Mutations in a nanobody designed against LppJ

The target was the lipoprotein LppJ from Mycobacterium.

Target sequence: MFPHRHDSGHSANPLSDEQAEAQVVDAAKQISQLVSLPDVYGGFAFQSCNDQGVPPYRGAVEMSFRLPLDDRKGYPAEVDPDAFFDQIAATMVAHGWADGPPPGLHPNGRVINSNGVMAIMSWGPSPGWSRIQLYGECRNLTDHRGDGKTSWKKITDQLHKG

Starting nanobody, numbered sequentially along the chain: QVQLVESGGGLVQAGGSLRLSCAASGFTVRNNGIHWYRQAPGKEREWVAAISRGEGRTHYADSVKGRFTISRDNAKNTVYLQMNSLKPEDTAVYYCNVYDFDSLSGLVEYWGQGTQVTVSS

A model of the two together, with the target as the first chain:
Amino acid sequence: MFPHRHDSGHSANPLSDEQAEAQVVDAAKQISQLVSLPDVYGGFAFQSCNDQGVPPYRGAVEMSFRLPLDDRKGYPAEVDPDAFFDQIAATMVAHGWADGPPPGLHPNGRVINSNGVMAIMSWGPSPGWSRIQLYGECRNLTDHRGDGKTSWKKITDQLHKG
Amino acid sequence: QVQLVESGGGLVQAGGSLRLSCAASGFTVRNNGIHWYRQAPGKEREWVAAISRGEGRTHYADSVKGRFTISRDNAKNTVYLQMNSLKPEDTAVYYCNVYDFDSLSGLVEYWGQGTQVTVSS
């Protein structure tokens, strides 16, 4: 991952805490603005890019939502969530996102990416819910083990009212 | 610590009305979608009504449309279910329900303890 490799001829500059957060939060806001997601909730956290919990970190956003409830009698919604994920992907691709994962990554779910952010659409985390998980680049070098910033910060209000 | 407390249930004759309240603490009802569910004896819990966050768009199950109205009072941090033209089939324990994004757990579901509504024929 980030600490294992630098390309010949240049190196990736670190992202500050603010830049790493903005990388994924701005992407989440773009999705929310272009797609009318009903009843959306979201959180931001730094995630270590390794299994030891140390730098480097990436920004992470989880957006959770339920499909429209018009004329529904229960959960899950009668709308096929995979078809809705394809609609989201098509909207974002029309606005400059690339279809599929970045090279070398194979996450489960419907995936799009843009400008170092990977967005993964899937079922969950609860029955009847869907989510979009956004992950940024592993370029934040701050040690977050003791600052509480690997716990979710609610960003729900930022995902509404553009 | 999110808490939901329902009140306003009771015994009422068919055709009557009741207003249920769901008092919330630990979050703001303006900022979270709030749902009512009900569960009759021997039946599965069923969805009844919802009010969305923000401007408060409302949604209803077909079985209650036109008879029930969900509303909220942001100053009291409370959601209401006005139930008119009650039928014996409306007899159930009524629960309010919210999801909120928790700093430790992510998206978490919360339920109140419920309030009994009994509609006599």

All structures and binding outcomes described here were computed, and none was measured.

The first variant, L107D, put a charge in place of a CDR3 leucine that lay against the target's Tyr41, Ser64, Pro125 and Trp129. The modelled interaction got much weaker, and no reliable pose emerged. A carboxylate was probably costly to bury among those rings.

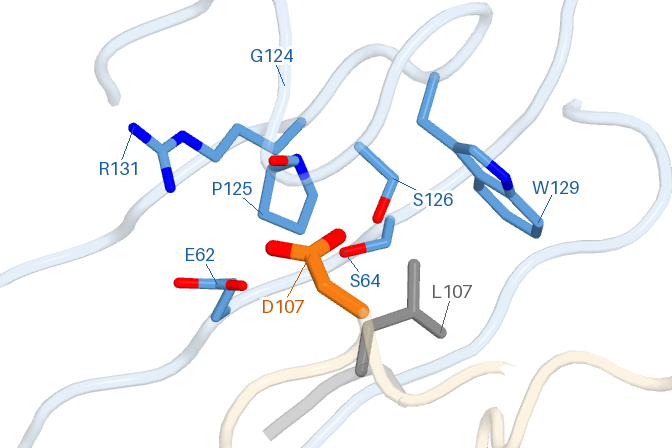
L107D laid onto the earlier pose, with the old side chain gray, the new one orange and target residues, including Ser64, Pro125 and Trp129, blue. In every panel, a dashed line is a polar contact in that particular model; some don't hold up in repeat predictions, and the text doesn't count them.

The next variant combined L107F with N32T and G106R, at positions that had only grazed the target's Tyr41 and Trp152, respectively. It came out far behind the starting design in the prediction and could not be placed with confidence. Phenylalanine may have been too bulky, though any of the three mutations could have contributed.

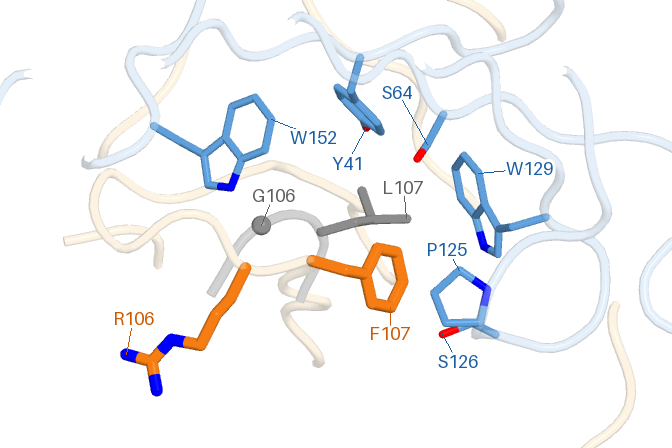
L107F and G106R near the target's Tyr41, Pro125, Trp129 and Trp152.

F101W enlarged a CDR3 ring that rested on the target's Tyr41, Gly42, Gly43, Glu62, Trp152 and Lys154. The modelled interaction got stronger, and this became the working design. Tryptophan touched the same residues, so its broader ring may simply have covered more of the strand left exposed by the two glycines.

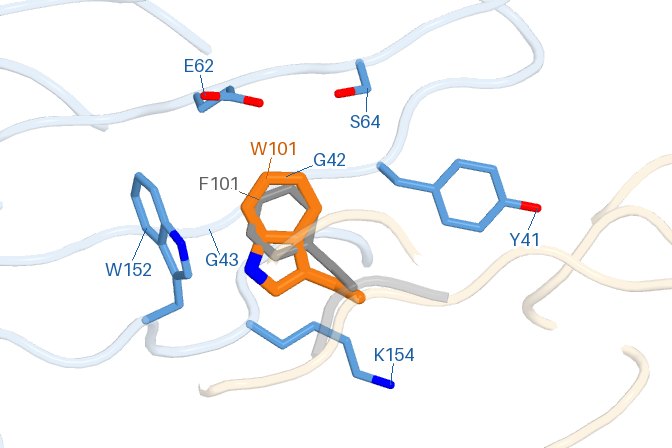
F101W beside the target's Tyr41, Gly42, Gly43, Trp152 and Lys154.

H59N, S103T and L107I came together. In CDR2, His59 had leaned on the target's Leu69; in CDR3, Ser103 had shared a backbone hydrogen bond with target Trp152, and Leu107 had filled the site by target Trp129. By the model, the variant was far less likely to bind than the working design. Its pose was uncertain, so contacts offered no explanation.

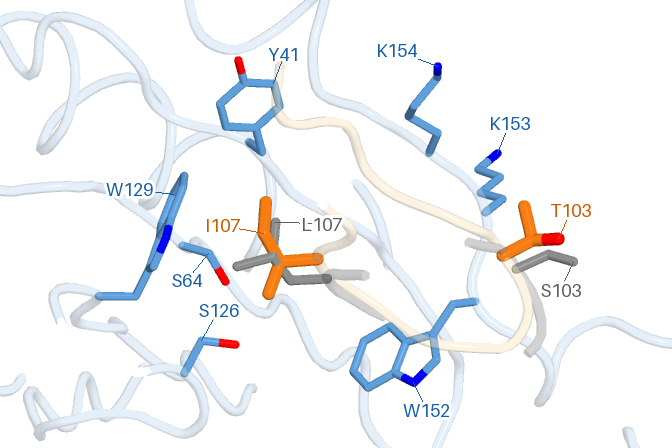
L107I and S103T with the target's Tyr41, Trp129 and Trp152.

L104M altered a CDR3 residue that just brushed the target's Ser151 and Trp152. The prediction stayed about level, and the mutation was not kept. Methionine made the same glancing contacts, suggesting that neither side chain contributed much.

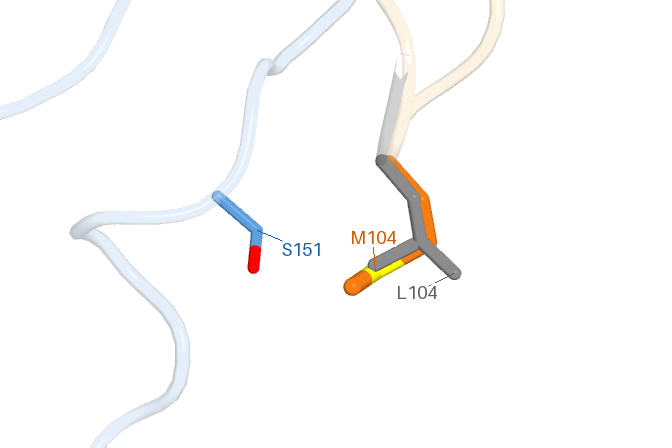
L104M next to the target's Ser151.

Another variant joined I34M, at a CDR1 position without steady target contact, to R53M and the reversion W101F over the target's glycines. Arg53 in CDR2 had formed a salt bridge with target Asp157, and had packed against and hydrogen-bonded to target His160. The variant roughly tied in the prediction, leaving the working design unchanged. Met53 made a backbone hydrogen bond to target Asp39 and lay against Asp39, Tyr41, Thr156 and His160, while Phe101 kept the same partners. The new packing may have offset the lost salt bridge and smaller ring.

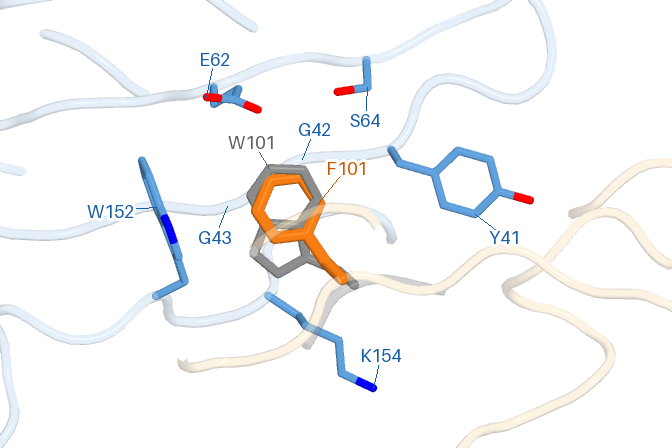
W101F with the target's Tyr41, Gly42, Gly43 and Trp152.

L107I was then made alone, reshaping the side chain that met the target's Tyr41, Ser64, Pro125 and Trp129. The modelled interaction became much weaker, with no dependable pose. Isoleucine matches leucine in size but branches closer to the backbone, so shape apparently mattered here. This mutation could have sufficed to sink the earlier variant containing it.

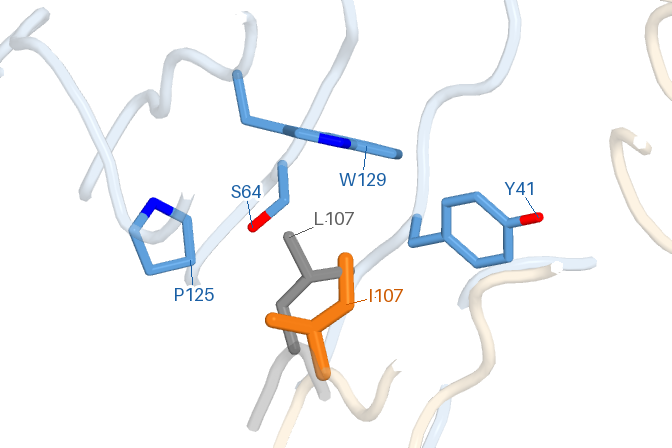
L107I among the target's Tyr41, Ser64, Pro125 and Trp129.

Y99T shortened a CDR3 residue that had pressed against the target's Arg66 and Trp129 and hydrogen-bonded to the latter. The prediction put it far behind. Thr99 touched target Tyr41 and Trp129 and hydrogen-bonded to Arg66, which also gained a hydrogen bond from the nanobody's Tyr37 and a salt bridge from its Glu109. These polar contacts apparently could not replace the aromatic ring.

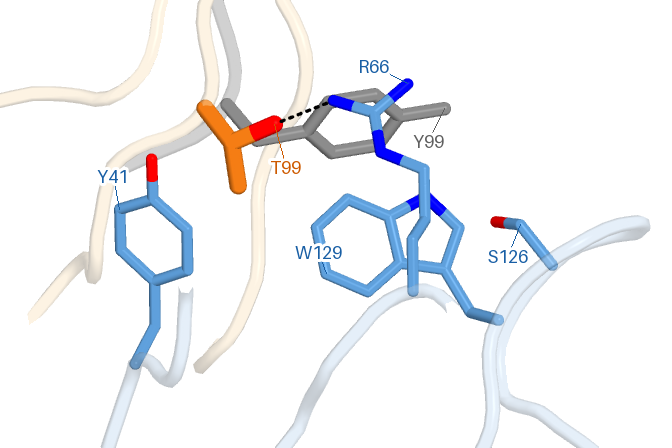
Y99T near the target's Tyr41, Arg66 and Trp129.

N31D, N32H and S103G followed. In the working design's CDR1, Asn31 skimmed target Asp157 and Asn32 rested on target Tyr41, while Ser103 held CDR3's backbone link to target Trp152. This variant was much less likely to bind, by the model, and its placement was unresolved. Glycine may have loosened CDR3, or Asp31 may have repelled target Asp157.

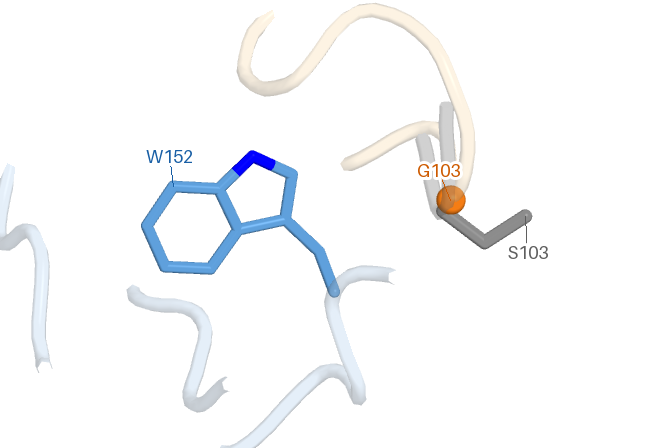
S103G beside the target's Trp152.

W101I exchanged the ring lying over the target's Gly42 and Gly43 for a branched aliphatic side chain. It fell far behind in the prediction, without a trustworthy pose. Since both phenylalanine and tryptophan had been accommodated, this surface probably called for a flat aromatic face.

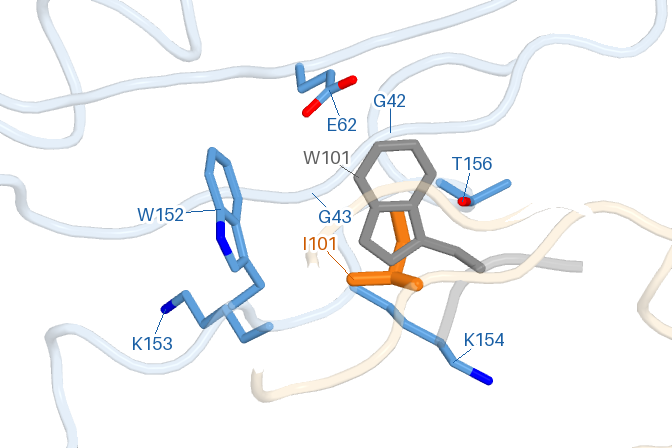
W101I with the target's Gly42, Gly43, Glu62 and Trp152.

N31P, Y99R and D100G changed, respectively, a residue at the edge of target Asp157, the ring against target Arg66 and Trp129, and the salt-bridge partner of target Lys154. Modelled binding weakened greatly, and no clear pose was found. Placing arginine beside target Arg66 and removing the salt bridge were both plausible causes.

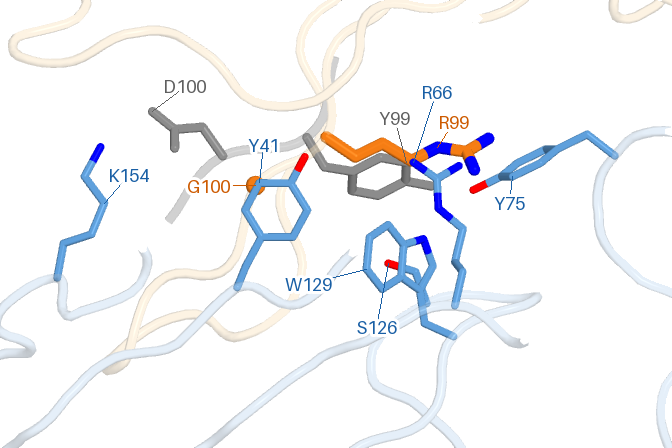
Y99R and D100G laid onto the earlier pose, near the target's Arg66, Trp129 and Lys154.

D100G on its own removed the CDR3 carboxylate paired with the target's Lys154. By the model, binding became far less likely, and the nanobody had no settled position. The salt bridge was probably important, although glycine's flexibility could also have disturbed the loop.

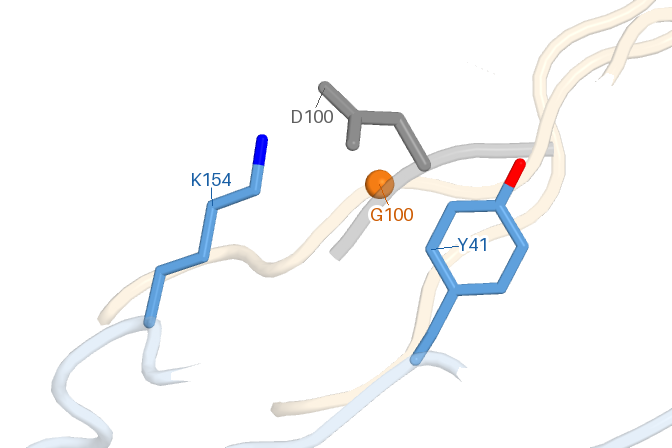
D100G near the target's Tyr41 and Lys154.

R53G, R57G and L107V trimmed three side chains. Arg53 had engaged target Asp157 and His160, Arg57 in CDR2 had no lasting partner, and Leu107 had sat by target Pro125 and Trp129. The variant trailed far behind in the prediction and gave no reliable structure of the complex. Valine branches as isoleucine does and may have fitted poorly too, but its effect was not isolated.

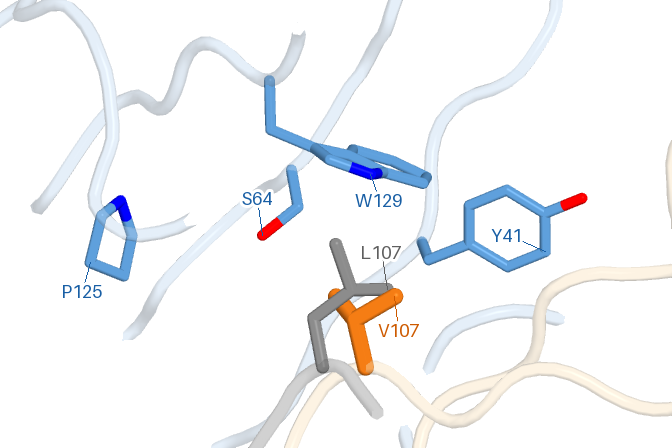
L107V among the target's Tyr41, Ser64, Pro125 and Trp129.

N32Y, R57Y and S103G replaced the asparagine on target Tyr41, the unpartnered CDR2 arginine and the serine bonded to target Trp152. The modelled interaction was much weaker, and the pose too doubtful to interpret. Crowding by Tyr32 or a more flexible CDR3 might have been responsible.

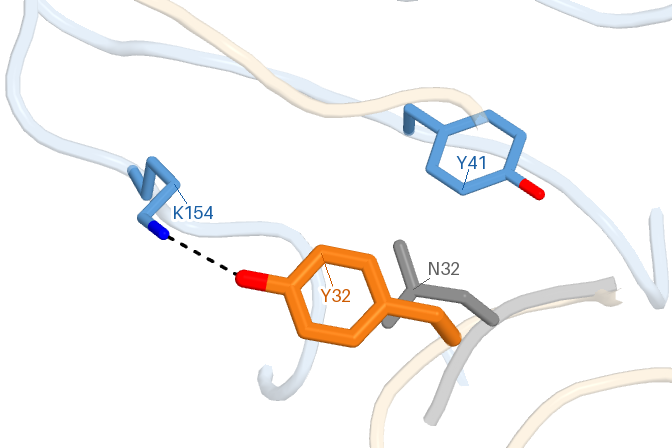
N32Y with the target's Tyr41 and Lys154.

N31V, G33I and S103R were made together. Asn31 had grazed target Asp157, while Gly33 in CDR1 and Ser103 had made backbone hydrogen bonds to target Tyr41 and Trp152, respectively. The variant came out far behind in the prediction. Both bonds survived, Ile33 reached target Asp39, Arg103 added contacts with target Gly148 and Ser151, and Val31 stayed peripheral. However, the nanobody's Asn32 lost its packing against target Tyr41, and its His35 lost a hydrogen bond to target Arg66. The added bulk may have shifted the fit.

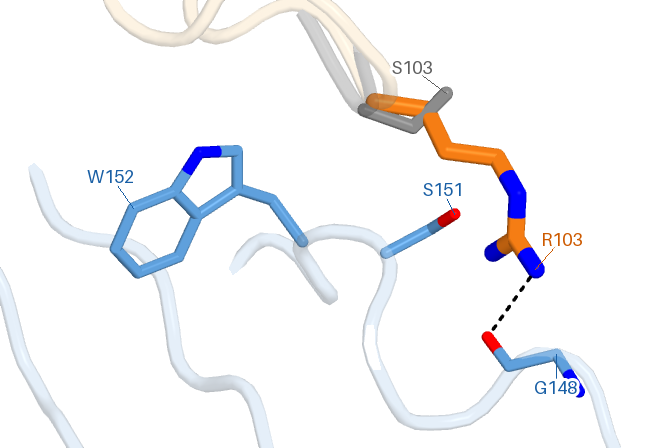
S103R beside the target's Gly148, Ser151 and Trp152.

G33A added a methyl group to the residue bonded to target Tyr41. It came with R53M, replacing the partner of target Asp157 and His160, and W101F, over the target's glycines. This variant came out ahead in the prediction and became the working design. Ala33 kept its backbone bond and touched target Asp39, which also gained hydrogen bonds involving the nanobody's Ser52 and Met53. Met53 lay along target Asp39, Val40, Tyr41, Thr156 and His160, and Phe101 retained the ring's contacts. The similar variant with I34M in place of G33A had only tied, which suggested that alanine helped, although it was never tested alone.

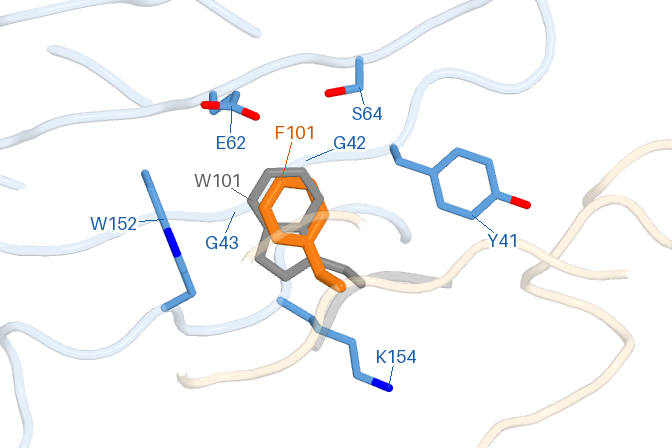
W101F against the target's Tyr41, Gly42, Gly43, Glu62 and Trp152.

D100E lengthened the acidic side chain paired with the target's Lys154. The modelled interaction got weaker, so aspartate stayed. Glu100 preserved the salt bridge and also lay against the lysine, but neighboring Phe101 lost contact with target Glu62. The extra methylene may have nudged the loop out of position.

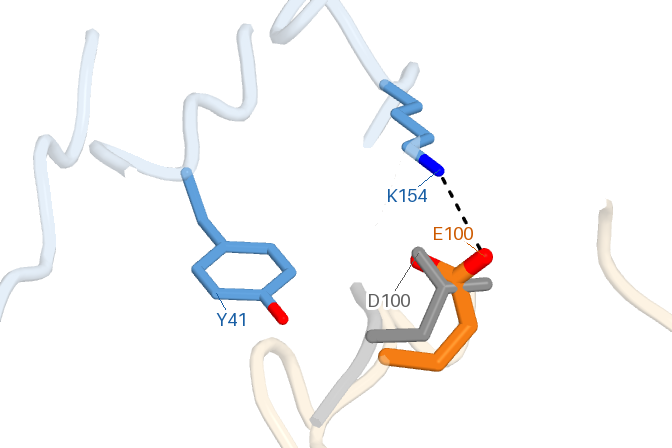
D100E near the target's Tyr41 and Lys154.

The best design overall carried G33A and R53M, with position 101 back at its original phenylalanine. It came out far ahead of the start in the prediction, with a confidently modelled interface.

Final nanobody: QVQLVESGGGLVQAGGSLRLSCAASGFTVRNNAIHWYRQAPGKEREWVAAISMGEGRTHYADSVKGRFTISRDNAKNTVYLQMNSLKPEDTAVYYCNVYDFDSLSGLVEYWGQGTQVTVSS

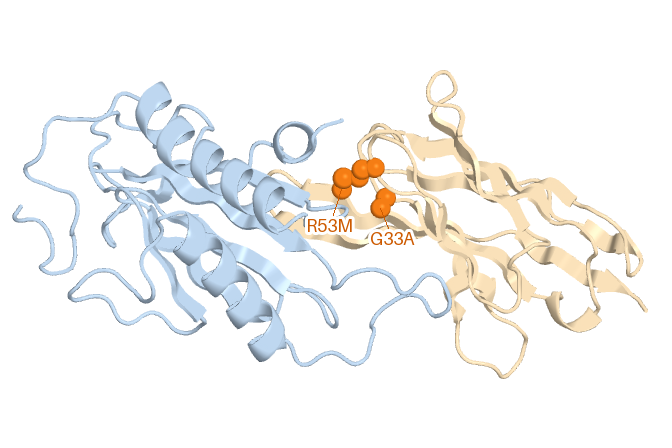
The final complex, with the target pale blue, the nanobody pale orange and the side chains changed by G33A and R53M as orange spheres.

The predictions favored a binder whose CDR3 carried the interface through four side chains: tyrosine at 99 against target Arg66 and Trp129, aspartate at 100 paired with target Lys154, an aromatic ring at 101 over target Gly42 and Gly43, and leucine at 107 among target Tyr41, Pro125 and Trp129. Tryptophan beat phenylalanine at 101 as a single mutation, but was not tried with Ala33 and Met53. Around target Asp39 to Tyr41, the favored combination was that small alanine and flexible, nonpolar methionine, even without the salt bridge to target Asp157.

The predictions disfavored aspartate or isoleucine at binder position 107, loss of the ring at 99 or 101, and removal or lengthening of the acid at 100. Changes at 31, 32 and 103, and isoleucine at 33, appeared only in losing combinations, so the case against each was less certain. Extra contacts alone did not ensure stronger modelled binding, and preserving the fit of CDR3 seemed to matter more.